Side-chain changes in a nanobody against a calcineurin-like phosphoesterase domain-containing protein

Target sequence: MKIQYASDLHLEFHENSRWLKDNPLAAAGDVLILAGDIGYLGDDNYGHHPFWDWCAESFRQTIVIPGNHELYKSFDINDLHEGWQQEIRPNVKACYNCVIQLAPNIDHIASTLWAKIHPWDEYQTERGVTDFHCIRNGQFRLSAQRFNQEHERCREFIERSVVESKARHIIVATHHVPSFELMSDEFKGSPINGAFTSELGDFIASSRIDYWIYGHSHRNINKTIGNTRCICNQLGYTFHGEQSSFRRDAIIEI

Starting nanobody: EVQLVESGGGLVQPGGSLRLSCAASGFTISNYLMAWFRQAPGKEREFVAESFSPDFAFYGASVVGRFTMSRDDSKNTVYLQMNSLRAEDTAVYYCAARFLSYETVSYAYWGQGTLVTVSS

The site spanned helices and loops of the target. At the start, the nanobody's CDR1 met target Glu12, Phe13, Tyr40 and Lys73, while CDR2 reached from Tyr72 across His133 to Arg141. CDR3 lay against target Phe13, Thr130, Tyr237 and Phe239. Numbering is sequential along each chain rather than by an antibody scheme.

All structures and outcomes here were computed, and none was measured. Each round altered the best design so far, called the template, and was compared with it.

Round 1 introduced Phe99→Leu in CDR3, and the result was a decline in predicted binding. Leucine still touched target Phe13 and Phe239, and binder Ser101 gained a backbone hydrogen bond to target Thr130. A flat ring probably suited the two aromatic partners better. The template stayed.

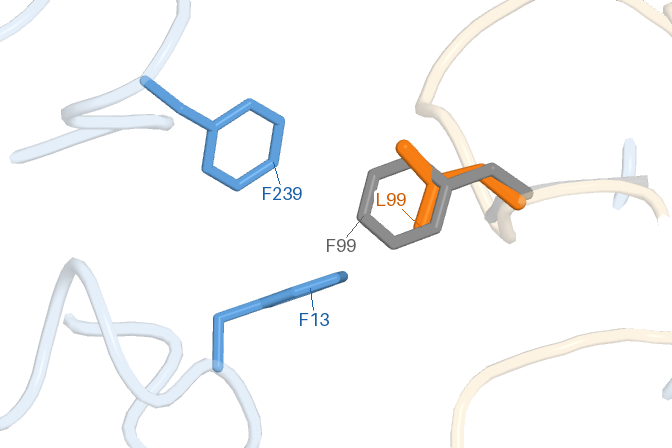
Phe99→Leu beside target Phe13 and Phe239, with the old side chain gray, the new one orange and target residues blue. In every panel, a dashed line is a polar contact in that particular model; the discussion ignores those that don't recur across predictions.

In round 2, Ser53→Arg/Tyr102→His was evaluated, and the prediction was strongly unfavorable. In CDR2, Ser53 had touched target Lys73 and hydrogen-bonded to Ser74. In CDR3, Tyr102 had rested against target Phe196, His216, His218 and Tyr237, with hydrogen bonds to Ser217 and Tyr237. The variant could not be placed reliably and was dropped. Arginine may have been repelled by Lys73, but neither change was isolated.

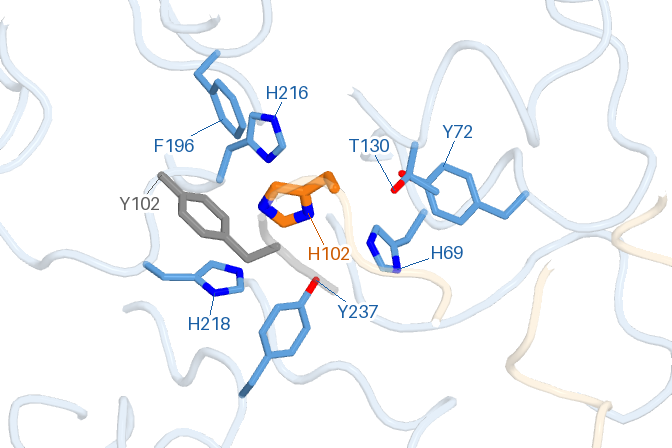
Tyr102→His laid onto the earlier pose, near target Phe196, His216, His218 and Tyr237.

With Ser101→Val/Tyr102→Gly in round 3, the binder was predicted to grip the target better. Ser101 had touched only target Tyr237, whereas valine also reached Phe13 and Phe239. Glycine gave up the tyrosine's contacts and merely grazed target Gly128 and Thr130. Binder Leu100 gained contact with target Tyr40 and a backbone hydrogen bond to Thr130, and binder Val105 met target Arg127. The loop may have settled more snugly against the aromatic patch, though the credit belonged to the pair. This became the template.

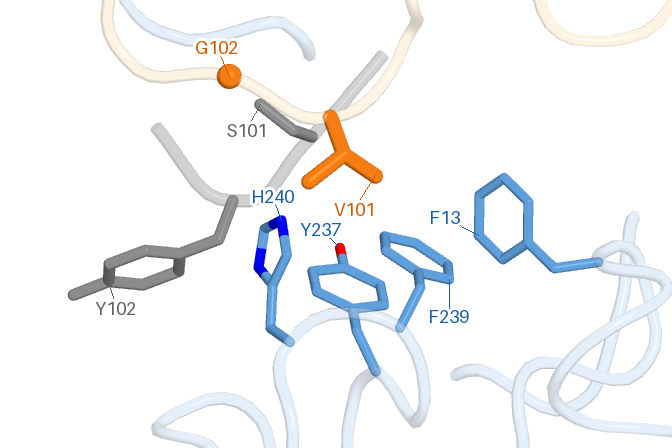
Ser101→Val/Tyr102→Gly near target Phe13, Tyr237 and Phe239, with the old binder laid onto the new pose.

In round 4, Phe58→Arg in CDR2 rendered the binder far less potent in the model, and no dependable pose emerged. The ring had lain against target Phe140 and Arg141. Arginine probably cost that aromatic packing while bringing two positive charges together. The template stayed.

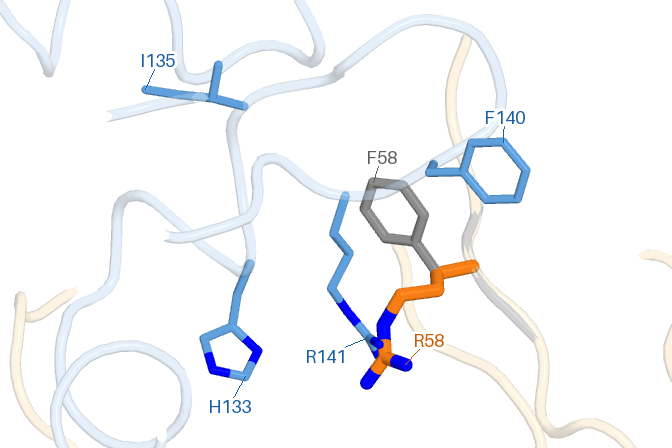
Phe58→Arg laid onto the earlier pose, near target Phe140 and Arg141.

Round 5 tried Gly102→Asn, whose predicted affinity seemed about the same as the template's. Asparagine only brushed target Gly128, much as glycine had, suggesting that this position now contributed little direct contact. Glycine was kept.

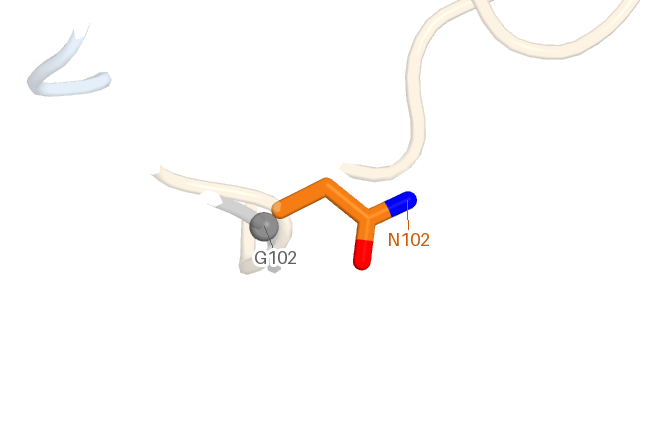
Gly102→Asn, with no target residue close enough to be drawn.

In round 6, Ser30→Ile/Ser53→Ile was expected to leave the binder far less able to bind. Ser30 in CDR1 had made a backbone hydrogen bond to target Lys73, and Ser53 had sat beside the same lysine. Branched, nonpolar side chains may have crowded this polar spot, but without a credible pose the cause remained uncertain. Both serines stayed.

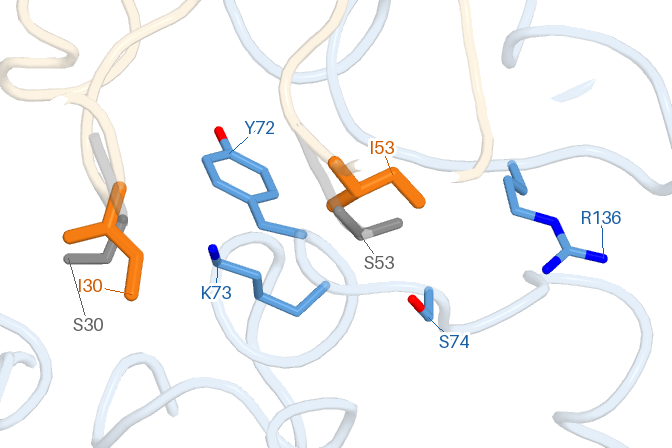
Ser30→Ile/Ser53→Ile near target Tyr72, Lys73 and Ser74.

Round 7 introduced Asn31→Leu/Phe52→Pro, which brought a large decline in predicted binding. Asn31 in CDR1 had hydrogen-bonded to target Tyr40 and the Glu12 backbone, while leucine, lacking a polar group, held no steady contact. Phe52 in CDR2 had nestled among target Tyr40, Tyr72, Lys73 and Cys134, of which proline kept only Cys134. The salt bridge from binder framework Asp73 to target Lys73 also went. New CDR3 backbone hydrogen bonds apparently could not compensate, and the pair was dropped.

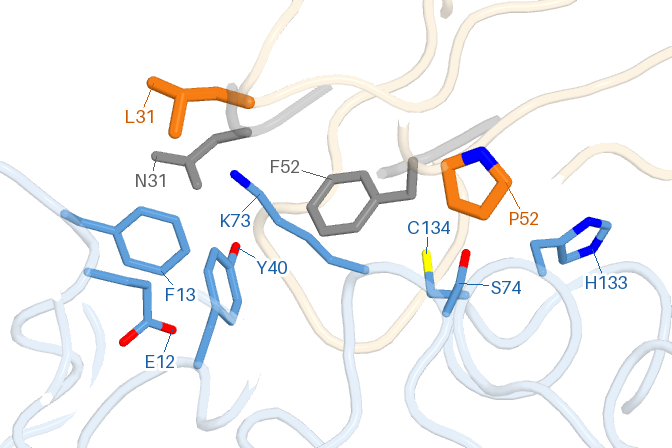
Asn31→Leu/Phe52→Pro among target Glu12, Phe13, Tyr40, Lys73 and Cys134.

For Leu33→Gly/Phe56→His in round 8, the computed verdict was strongly unfavorable. Leu33 in CDR1 had leaned on target His133, and Phe56 in CDR2 on target Arg136 and Gln139. Both changes removed nonpolar surface, which might explain why no trustworthy pose was found. The template stayed.

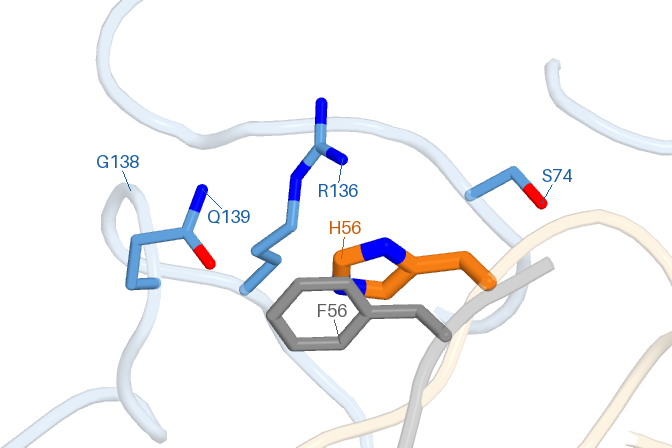
Phe56→His near target Ser74, Arg136 and Gln139.

With Glu50→Gly/Phe56→Asn in round 9, the modelled grip was far worse, and the pose was again unresolved. Glu50 in CDR2 had formed a hydrogen bond to target His133 and a salt bridge to Arg141. Glycine could make neither, and asparagine offered no ring to target Arg136. Either loss could have mattered, and neither change was kept.

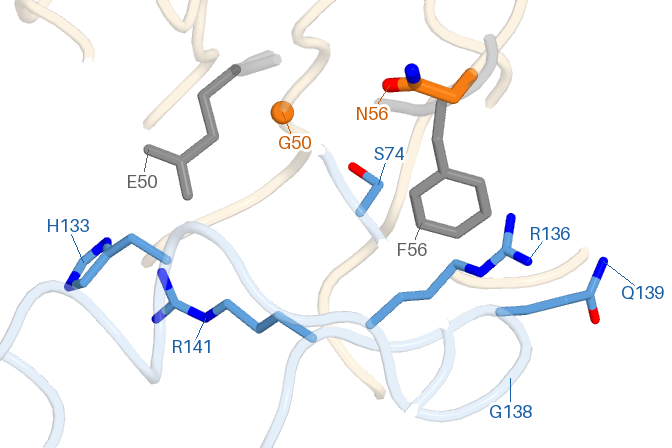
Glu50→Gly/Phe56→Asn near target His133, Arg136, Gln139 and Arg141.

In round 10, Phe99→Tyr made the binder less potent by prediction. The ring still met target Phe13 and Phe239, but neighboring binder Leu100 lost its contact with target Tyr40 and its backbone hydrogen bond to Thr130. The added hydroxyl may have nudged the loop. Together with round 1, this suggested a preference for an unsubstituted ring, and Phe99 stayed.

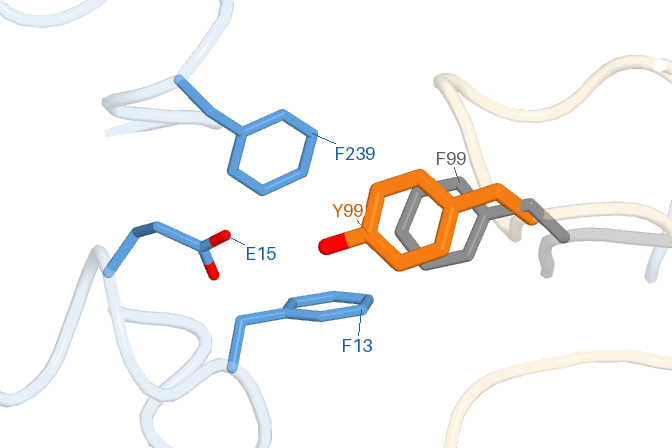
Phe99→Tyr beside target Phe13, Glu15 and Phe239.

Round 11 tested Phe52→Leu/Phe58→Tyr, and predicted affinity was far lower than the template's. One change removed the ring beside target Tyr40 and Tyr72, and the other added a hydroxyl near target Phe140 and Arg141. With no reliable pose, this round could not separate their effects. The pair was dropped.

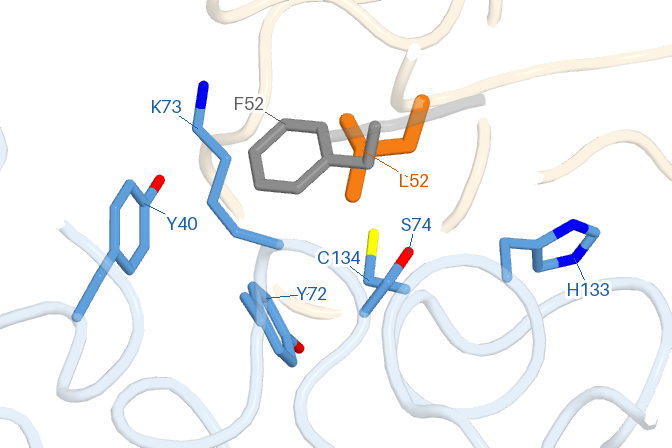
Phe52→Leu among target Tyr40, Tyr72, Lys73 and Cys134.

In round 12, Phe58→Tyr alone was expected to leave the binder better able to bind. Tyrosine kept the contact with target Arg141 but lost Phe140. Binder Asp55 gained a salt bridge to target Arg136, while binder Ser53 lost its hydrogen bond to target Ser74. A small shift of CDR2 may have been responsible, since the hydroxyl itself showed no hydrogen bond. This became the template, and it cast suspicion on Leu52, or the combination, in round 11.

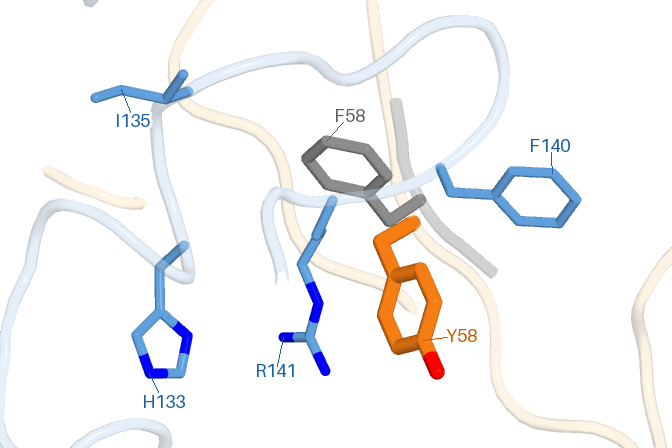
Phe58→Tyr beside target His133, Phe140 and Arg141.

Round 13 introduced Leu100→Val in CDR3 and yielded an improvement in predicted binding. Valine kept target Phe13, Tyr72 and the backbone hydrogen bond to Thr130, but no longer packed against Tyr40 or Thr130. Those losses did not explain the gain, although a shorter side chain may have fitted with less strain. Val100 joined the template.

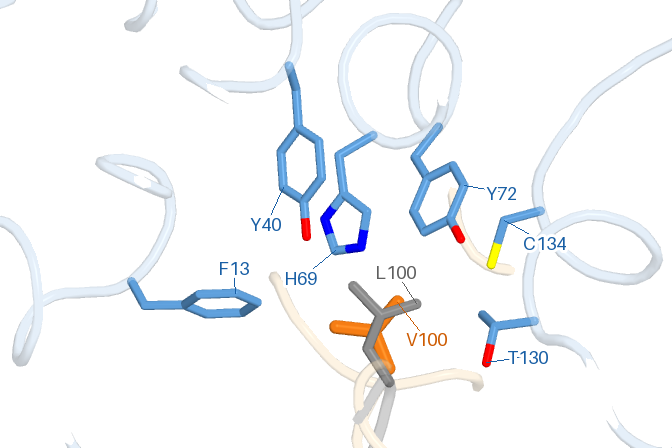
Leu100→Val among target Phe13, Tyr40, Tyr72 and Thr130.

Phe52→Lys/Phe56→Leu was evaluated in round 14, and the prediction was strongly unfavorable, with no convincing pose. Both rings had rested against positively charged target residues, Phe52 on Lys73 and Phe56 on Arg136. Losing them together, and adding a like charge near Lys73, plausibly undermined CDR2. The template stayed.

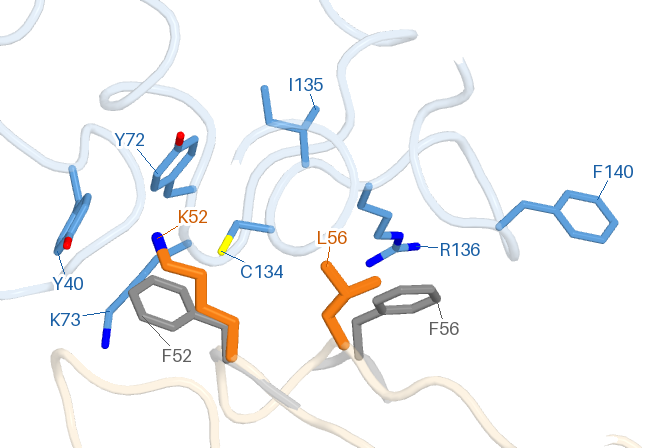
Phe52→Lys/Phe56→Leu laid onto the earlier pose, near target Tyr72, Lys73 and Arg136.

With Phe52→Met/Val100→Gln in round 15, the binder was predicted to grip far worse. Methionine touched target Cys134 and made a backbone hydrogen bond to Lys73, but lost the packing against Tyr40, Tyr72 and Lys73. Glutamine kept valine's contacts and added hydrogen bonds to target Tyr40 and His69. These may not have repaid the lost ring or the cost of burying an amide. Neither change was kept.

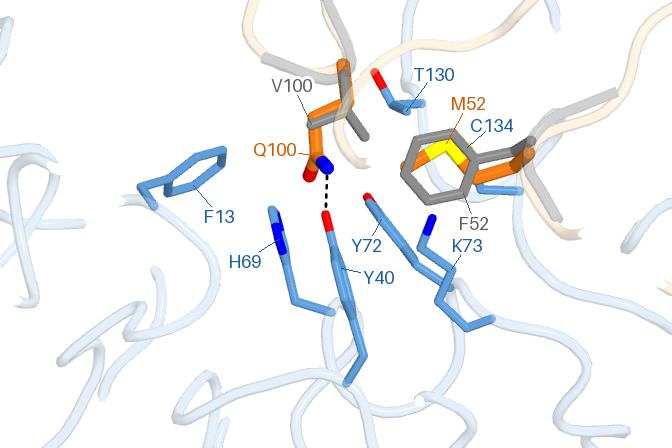
Phe52→Met/Val100→Gln among target Tyr40, His69, Tyr72, Lys73 and Cys134.

In round 16, Asn31→Gly/Ser53→Tyr rendered the modelled binder far less potent. Glycine lost asparagine's hold on target Glu12, Phe13 and Tyr40. Tyrosine touched target Lys73 and Ser74, but binder Ser30 lost its backbone hydrogen bond to that lysine, and binder Phe56 lost target Gln139. Missing polar anchors and added bulk could both have contributed, despite new hydrogen bonds from binder Arg98. The template stayed.

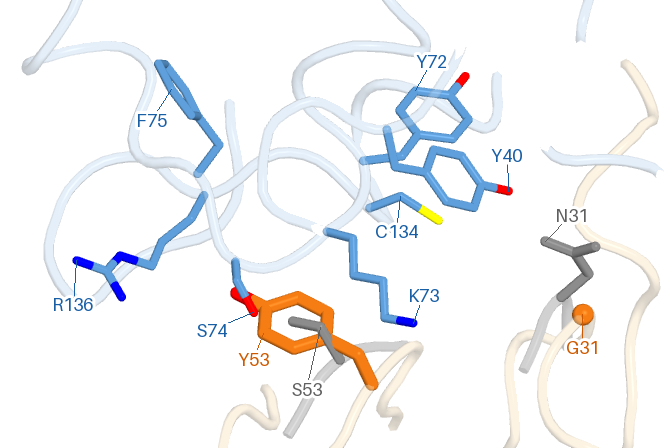
Asn31→Gly/Ser53→Tyr near target Tyr40, Lys73 and Ser74.

Round 17 tried Phe52→Leu alone, and its predicted affinity was lower than the template's. Leucine kept target Tyr72, Lys73 and Cys134 but fell short of Tyr40. Binder Glu50 also lost its hydrogen bond to target His133, and binder Asp73 its salt bridge to target Lys73. The ring thus seemed both to fill its pocket and to steady nearby polar contacts. Phe52 was kept.

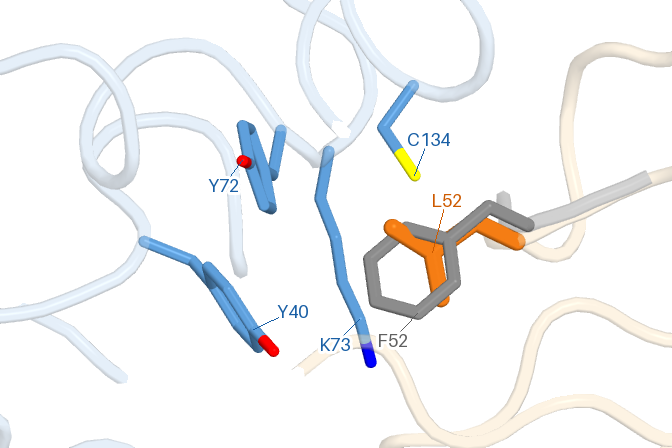
Phe52→Leu among target Tyr40, Tyr72, Lys73 and Cys134.

The best design came from round 13 and carried Phe58→Tyr/Leu100→Val/Ser101→Val/Tyr102→Gly. It had a confidently modelled interface and was predicted to bind far better than the starting nanobody.

Final nanobody: EVQLVESGGGLVQPGGSLRLSCAASGFTISNYLMAWFRQAPGKEREFVAESFSPDFAYYGASVVGRFTMSRDDSKNTVYLQMNSLRAEDTAVYYCAARFVVGETVSYAYWGQGTLVTVSS

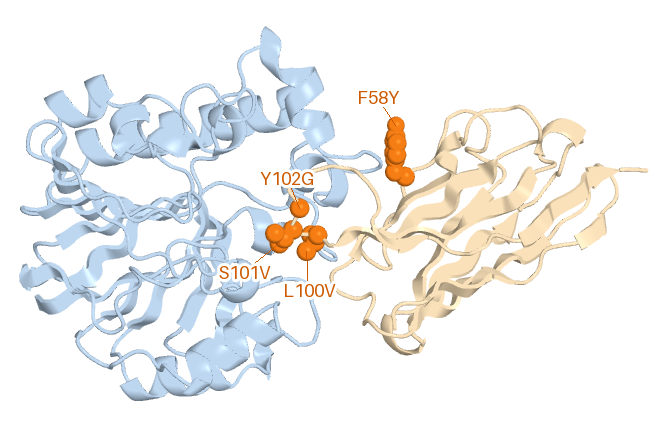
The whole final complex, with the target pale blue, the binder pale orange and side chains that differ from the start as orange spheres.

In CDR2, the predictions favored phenylalanine at binder position 52, among target Tyr40, Tyr72, Lys73 and Cys134, and tyrosine at 58, against target Arg141. In CDR3, they favored phenylalanine at 99 and compact valines at 100 and 101, facing target Phe13, Tyr72, Tyr237 and Phe239. Position 102 did about equally well as glycine or asparagine, and the valine at 101 was only ever introduced alongside that glycine.

The favored design also kept binder Ser30, Asn31, Leu33, Glu50, Ser53 and Phe56, although these were only changed in pairs, so their individual importance remained uncertain. Binder Glu50, Asp55 and Asp73 supplied negative partners for target Arg141, Arg136 and Lys73, respectively. The predictions argued against replacing the phenylalanines at 52 and 99 or placing a positive charge beside target Arg141. More tentatively, they disfavored bulk or positive charge near target Lys73, and the loss of the ring at 56 or the polar side chains at 31 and 50.